A glycine in a loop, with no side chain to cover the backbone around it, marks the site we are looking at. Around it lie several acidic residues and a helix bearing exposed alanine and leucine side chains. The target is CbpM, a chaperone modulatory protein from Gammaproteobacteria.

Here is its sequence: MDIHITLQEVCSSTGLSRETVIDIVDHGIVEPQGDRPELWRFDDQCLCIVQRARRLREDLELNWQGIALVIELLEHRDRLKTENEALLRRLQRFDSHQS

And here is our starting nanobody: QVQLVESGGGPVEAGGSLRLSCAASGRTFGIYNMAWFRQAPGKEREFLSVLSWVTGRTSIADSVKGRFTMSRDPAKITVYLQMNGLKPEDTAVYYCAASTLPRLVAGRRERYYDDWGQGTQVTVSS

This is the structural model for those sequences.
């Protein structure tokens, strides 16, 4: 599900200029559906990532490439946490059997 | 600038295997993604796979999943494409590409790649 909002709606929701949102997309921070800015559709995940990018820019004064790297590393960390939790659940099943 | 050199292409029989290599040299510090694309005669360039140099994760196009695997040499800036179960429709020029963008999800689009190799020909015969 499934908010599918336009570039203009992202700008209104975030307070970012059109050029800034285009820069965010051009740096690969988000990948909306659509081939051109006037056709872009952003889902909830895209909007969350744009908001995080805005906060990182404001708080840390990083350039967009640095923000892209931070976001990639945070997503990787979250993936590793999920895998670690899954592995711990498998180990708990073995511990329960033996205890 | 970054220079990319592909190798390992050539003729191969259907059902066979090839391993392509791509070595990067020059100003390689800022490379975050490396990818493989291919272009068959008369067709548009097709994404095959991308590897994040930061995390080591890969993403592979559905059309070749299960047959092609991308990997890297941890000691140098080199990526590989292992191609198994080759079919005549895999005949194409295979290109290596590199990007300074650190986002794996962006790596499916050729417009995000700044540097490209000259390509290596793979020809699969019946």
């Amino acid at each position: 599900m499934d908010i599918h909002i336009t570039l203009q709606e992202v700008c209104s929701s975030t307070g970012l200029s059109r050029e800034t949102v285009i820069d965010i997309v051009d740096h690969g921070i988000v990948e909306p559906q659509g081939d051109r800015p006037e056709l872009w559709r952003f889902d909830d995940q895209c909007l969350c990532i744009v908001q995080r990018a805005r906060r990182l820019r404001e708080d840390l004064e990083l350039n967009w490439q640095g923000i892209a790297l931070v976001i990639e590393l945070l997503e990787h960390r979250d993936r590793l946490k999920t895998e670690n939790e899954a592995l711990l659940r498998r180990l708990q099943r073995f511990d329960s059997h033996q205890s | 600038q970054v220079q990319l050199v592909e190798s390992g292409g050539g003729p191969v029989e259907a059902g066979g295997s090839l391993r392509l290599s791509c070595a990067a040299s020059g100003r390689t510090f800022g490379i975050y993604n490396m990818a493989w694309f291919r272009q068959a005669p008369g067709k548009e360039r097709e994404f095959l796979s991308v590897l994040s140099w930061v995390t080591g994760r890969t993403s592979i196009a559905d059309s070749v999943k299960g047959r092609f695997t991308m990997s890297r040499d941890p000691a140098k800036i080199t990526v590989y494409l292992q191609m198994n179960g080759l079919k005549p429709e895999d005949t194409a020029v295979y290109y290596c590409a590199a990007s300074t963008l650190p986002r794996l999800v962006a790596g499916r689009r050729e417009r995000y790649y700044d540097d490209w190799g000259q390509g290596t020909q793979v020809t699969v015969s019946s």

Every structure and verdict here comes from computation, with no affinity measured. Numbering runs sequentially along each chain, without an antibody scheme. All changes are in the nanobody, and each mutant is compared with the parent, the best design so far.

We begin in CDR3 with Val105Asn and Tyr112Lys. Val105 grazes the target's Gly28 and Glu31, while Tyr112 lies against Asp26, Gly28 and Glu31 and hydrogen-bonds to Glu31 and the Val25 backbone. The mutant is predicted to bind about as tightly, so the parent stays. Lysine keeps the backbone bond and forms a salt bridge with Glu31, perhaps offsetting the lost packing.

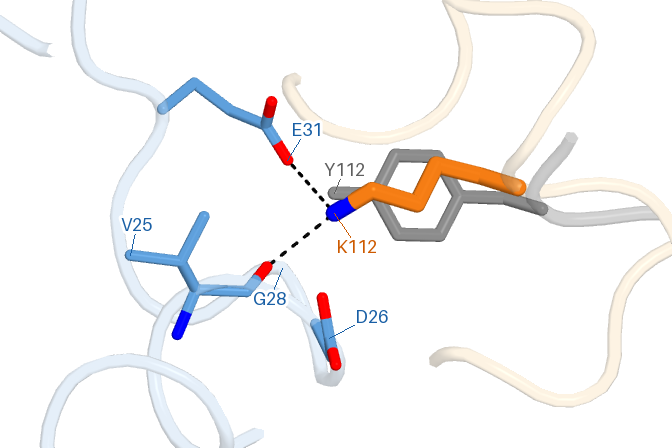
Tyr112Lys, with the old side chain gray, the new one orange, and target residues Val25, Asp26, Gly28 and Glu31 blue. The close-ups each come from a single predicted structure, whose polar contacts are dashed; the discussion ignores those that don't recur across predictions.

Now take Arg103Tyr. This arginine rests on the target's Gly28, Ile29 and Ala68, hydrogen-bonds to the loop backbone, and forms salt bridges with Glu72 and Glu75. Predicted binding is far weaker. No reliable pose emerges, but a neutral ring presumably cannot replace a long cation that links loop and helix.

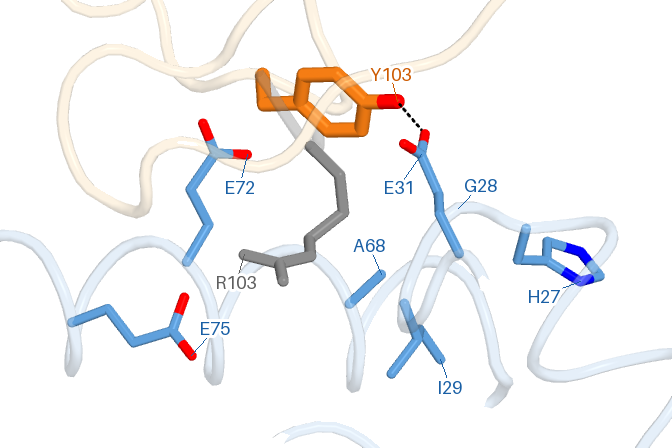
Arg103Tyr among target residues Gly28, Ile29, Ala68, Glu72 and Glu75.

Next come Val54Ile in CDR2 and Leu101Tyr in CDR3. Valine touches the target's Leu69 and Leu73, and leucine touches His27. This mutant is predicted to bind more tightly and becomes the parent. Ile54 meets Leu73 and Tyr101 meets His27, while the binder's Arg103 gains contact with Ile71 and loses its hydrogen bond to Gly28. Larger side chains may fit these surfaces better, though we cannot credit either alone.

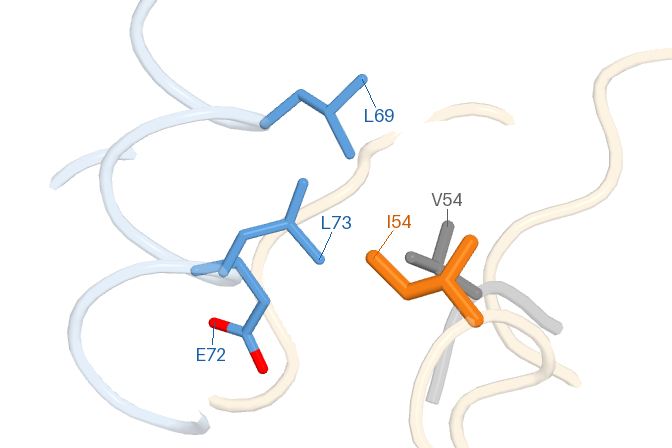
Val54Ile beside target residues Leu69, Glu72 and Leu73.

What about Tyr32Leu, in CDR1, with Pro102Arg? Both original residues touch the target's Leu69, and the proline also meets Gln65 and Ala68. The pair is predicted to bind much more weakly, with no dependable pose. Lost nonpolar packing or a less rigid CDR3 could be responsible.

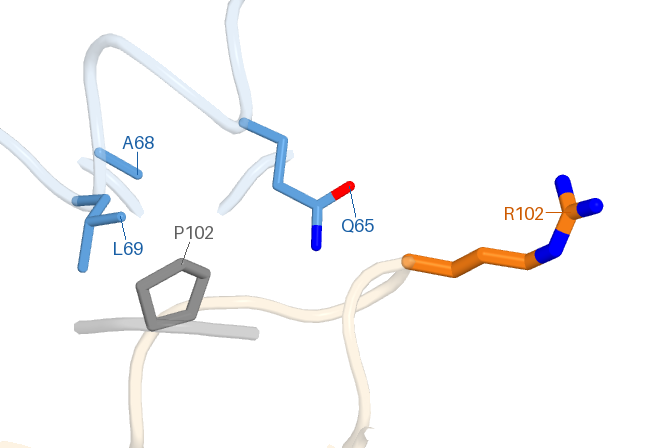
Pro102Arg, overlaid on the parent's pose, with target residues Gln65, Ala68 and Leu69.

Arg103Ser and Arg109Lys replace two arginines, the first paired with the target's Glu72 and Glu75, the second with Glu31. The prediction is much weaker binding, and the binder's placement is uncertain. Lysine keeps its charge while serine loses both charge and reach, so suspicion falls mainly on position 103.

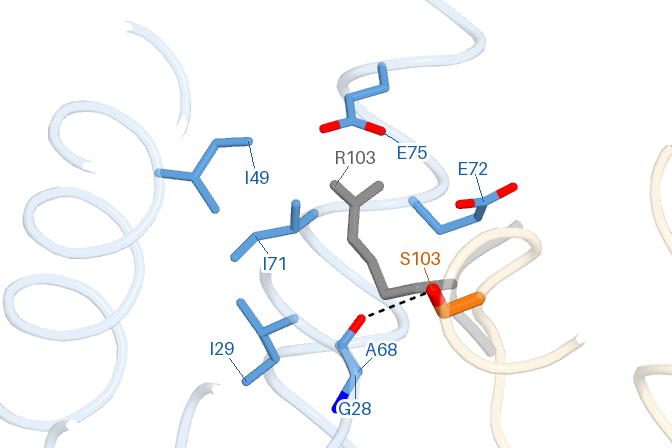
Arg103Ser with target residues Gly28, Ile29, Glu72 and Glu75.

Tyr112Phe removes just a hydroxyl, from a residue that hydrogen-bonds to the target's Val25 backbone and Glu31. The mutant is predicted to bind more tightly, and we carry it forward. Only the contact with Gly28 remains, so the contacts alone don't explain the gain. Possibly those hydrogen bonds never repaid the cost of stripping water from the hydroxyl.

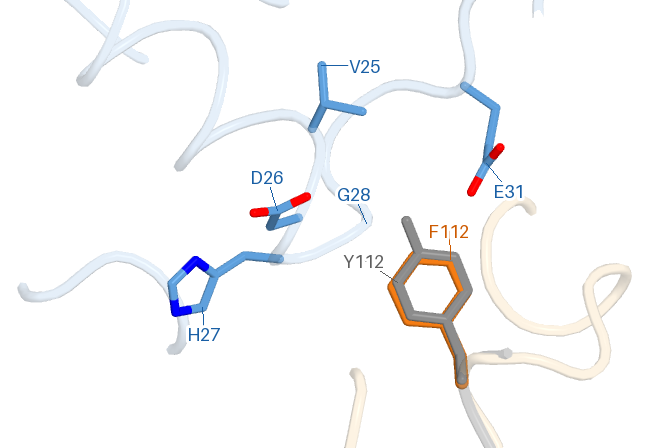
Tyr112Phe near target residues Val25, Gly28 and Glu31.

Consider Arg57His with Arg109Asp. Arg57 lies against the target's similarly charged Arg79, and Arg109 pairs with Glu31. Here the model predicts far weaker binding and offers no trustworthy pose. Putting an acid opposite Glu31 may cost more than easing the repulsion from Arg79 saves.

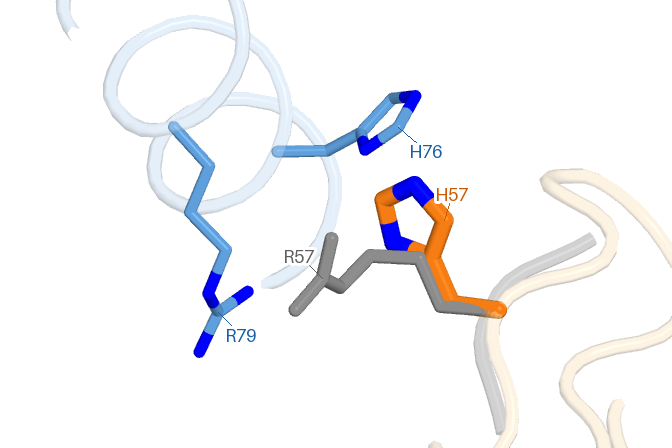
Arg57His, overlaid on the parent's pose, with target residues His76 and Arg79.

Back in CDR3, Tyr101Gly and Val105Ile alter residues resting on the target's His27 and Glu31, respectively. This combination is predicted to bind much more weakly. Without a settled pose we can only infer why: glycine removes the ring and loosens the loop, and isoleucine might crowd its neighbours.

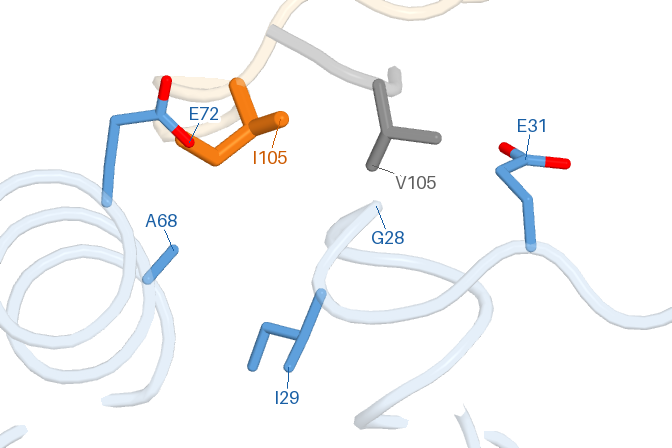
Val105Ile, overlaid on the parent's pose, with target residues Gly28, Ile29 and Glu31.

Then we have Thr55Ser and Asp114Ala. The threonine touches the target's His76, and the aspartate has no lasting partner on CbpM. Tighter binding is predicted, and both changes enter the parent. Ser55 still touches His76, Ala114 makes no steady contact, and the binder's Ile54 now reaches Glu72. Shedding a negative charge may suit this acidic site, but neither change is tested alone.

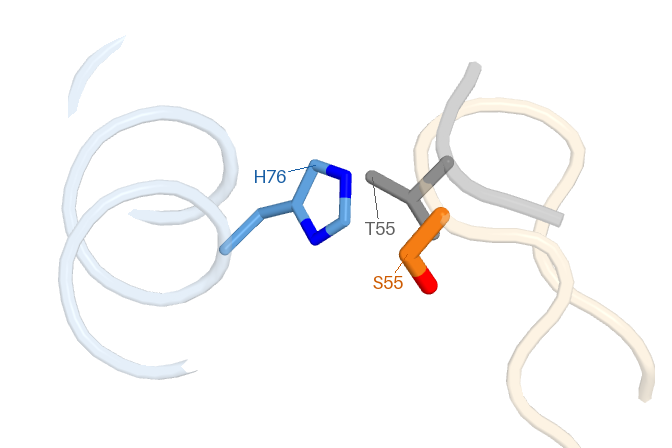
Thr55Ser beside the target's His76.

Ile54His and Tyr101Trp come together. Isoleucine currently sits on the target's Leu69 and Glu72, and tyrosine on His27. The mutant is predicted to bind far more weakly. Tryptophan spreads over His27, Trp64, Gln65 and Ala68 and hydrogen-bonds to the His27 backbone, yet His54 holds no steady contact. The binder's Arg103 also loses Gly28, and its Arg111 loses a salt bridge to Glu31. Those losses plausibly outweigh what the larger ring adds.

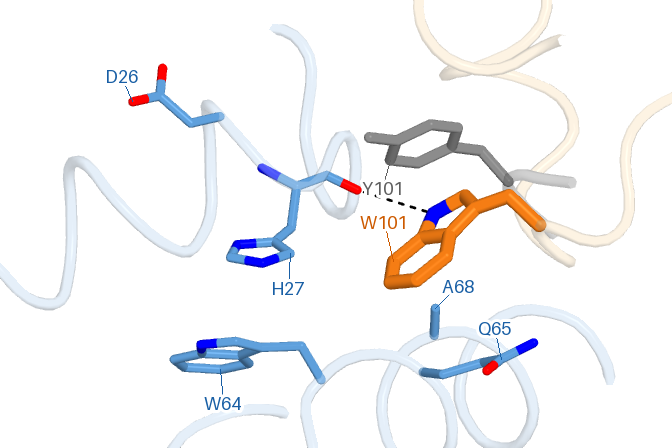
Tyr101Trp with target residues His27, Trp64, Gln65 and Ala68.

Now try Ser55His with Arg103Asn. Serine meets the target's His76, while arginine spans from Ile29 to Glu72 and Glu75. Binding is predicted to weaken sharply. His55 gains a hydrogen bond to Glu72, and Asn103 one to the Ala68 backbone, but both of the arginine's salt bridges vanish. The new bonds are probably poor compensation.

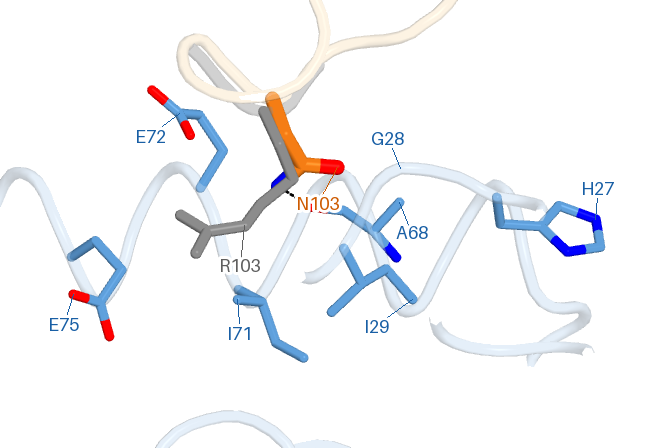
Arg103Asn among target residues Gly28, Ala68, Glu72 and Glu75.

In Tyr101Asp with Leu104Phe, the outgoing tyrosine touches the target's His27, and the leucine hydrogen-bonds through its backbone to Glu72. We get much weaker predicted binding and no convincing pose. An added acid near the target's Asp26 may be unwelcome, or phenylalanine may disturb the loop.

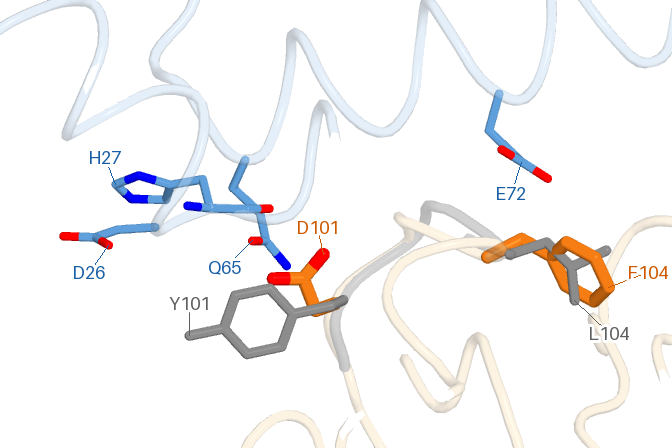
Tyr101Asp and Leu104Phe, overlaid on the parent's pose, with target residues Asp26, His27, Gln65 and Glu72.

Tyr101Ser, on its own, swaps the ring lying on the target's His27 for a small polar group. It is predicted to bind more weakly. Serine only brushes His27 and Gln65, and although the binder's Phe112 picks up His27, position 101 apparently needs enough bulk to cover that histidine.

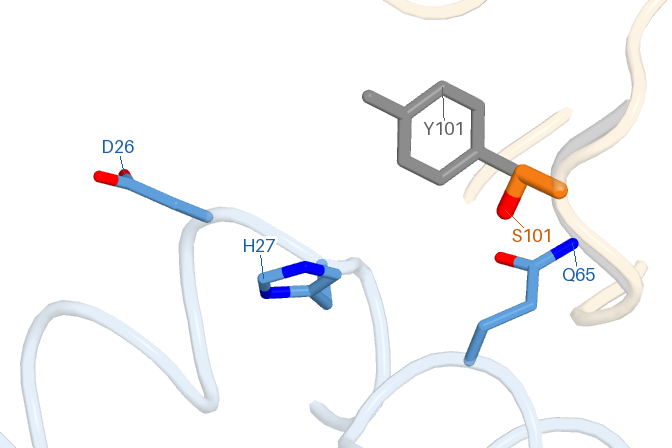
Tyr101Ser near target residues Asp26, His27 and Gln65.

Ser52His and Arg111Tyr involve two loops. The CDR2 serine scarcely reaches the target's Glu72, and the CDR3 arginine pairs with Glu31. The computation predicts far weaker binding and leaves the pose unresolved. The lost charge is a plausible cause, as is crowding by histidine.

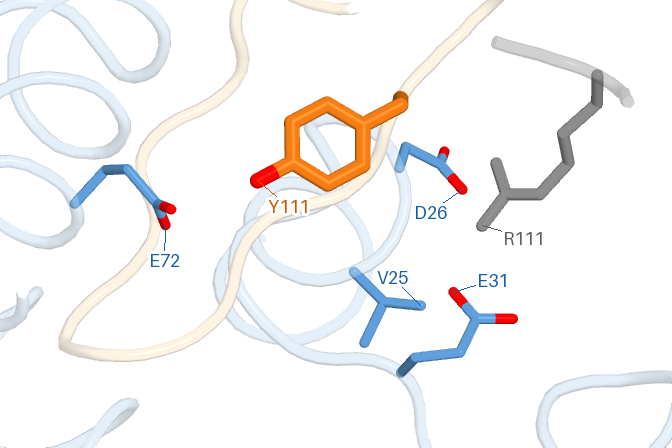
Arg111Tyr, overlaid on the parent's pose, with target residues Val25, Asp26, Glu31 and Glu72.

How about Ser55Gly with Phe112Tyr? Serine contacts the target's His76, and phenylalanine covers Gly28. This mutant is predicted to bind much more weakly. Tyr112 recovers its hydrogen bonds to Val25 and Glu31, Gly55 nearly loses His76, and the binder's Arg111 switches from Glu31 to Asp26. That fits the earlier preference for phenylalanine, though glycine may add to the loss.

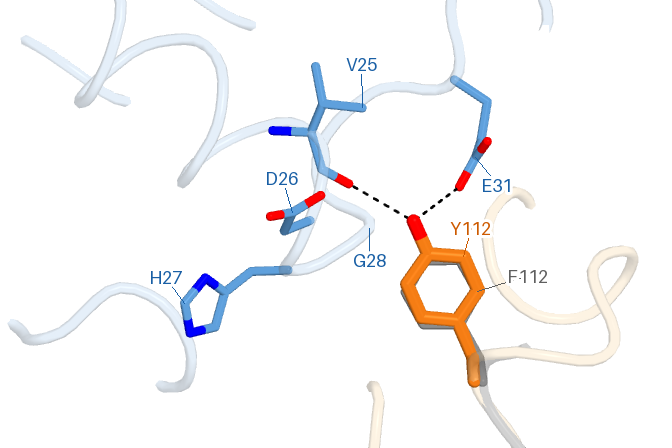
Phe112Tyr with target residues Val25, Asp26, Gly28 and Glu31.

Arg57Tyr and Ala106Thr change residues lying against the target's Arg79 and Gly28, respectively. Predicted binding is much weaker. Both replacements keep those partners, while the binder's Ile54 loses Glu72. The contacts explain little here, although threonine may be too bulky so close to the target's loop.

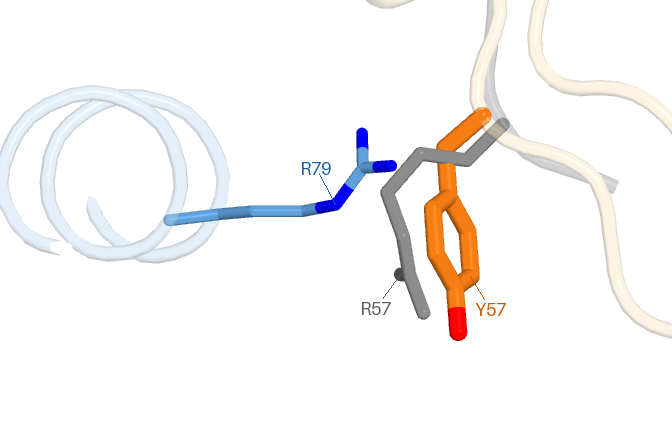
Arg57Tyr beside the target's Arg79.

The best design, then, carries Val54Ile, Thr55Ser, Leu101Tyr, Tyr112Phe and Asp114Ala. It is predicted to bind far more tightly than the starting nanobody, with a confidently modelled interface.

Here is its sequence: QVQLVESGGGPVEAGGSLRLSCAASGRTFGIYNMAWFRQAPGKEREFLSVLSWISGRTSIADSVKGRFTMSRDPAKITVYLQMNGLKPEDTAVYYCAASTYPRLVAGRRERFYADWGQGTQVTVSS

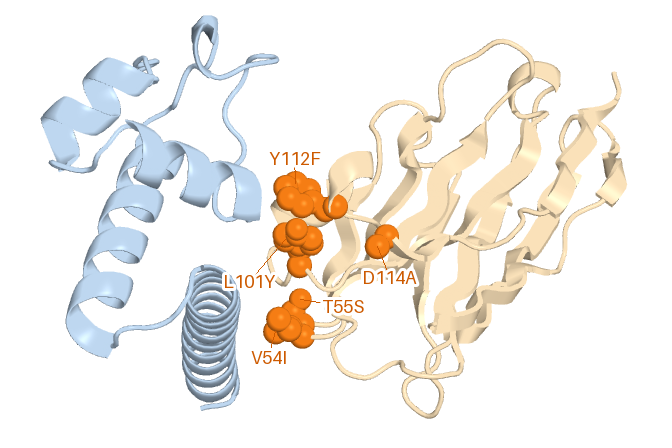
The final complex, with the target pale blue, the binder pale orange, and side chains that differ from the start as orange spheres.

So what does CbpM want? Above all, the predictions favor arginine at binder position 103, joining the target's loop backbone to Glu72 and Glu75. The favored design also sets Arg109 and Arg111 against Glu31, and uses the backbone at 100 and 104 to hydrogen-bond to Gln65 and Glu72.

Around those polar contacts, the predictions favor tyrosine at 101 over the target's His27 and phenylalanine at 112 over Gly28. Paired changes give less direct support for isoleucine at 54, tyrosine at 32 and proline at 102 around Leu69, and for small residues at 55 and 106, serine and alanine. They argue against removing CDR3's contacting arginines, adding acids to that loop, trimming contact residues to glycine, or assuming that an extra hydrogen bond must help.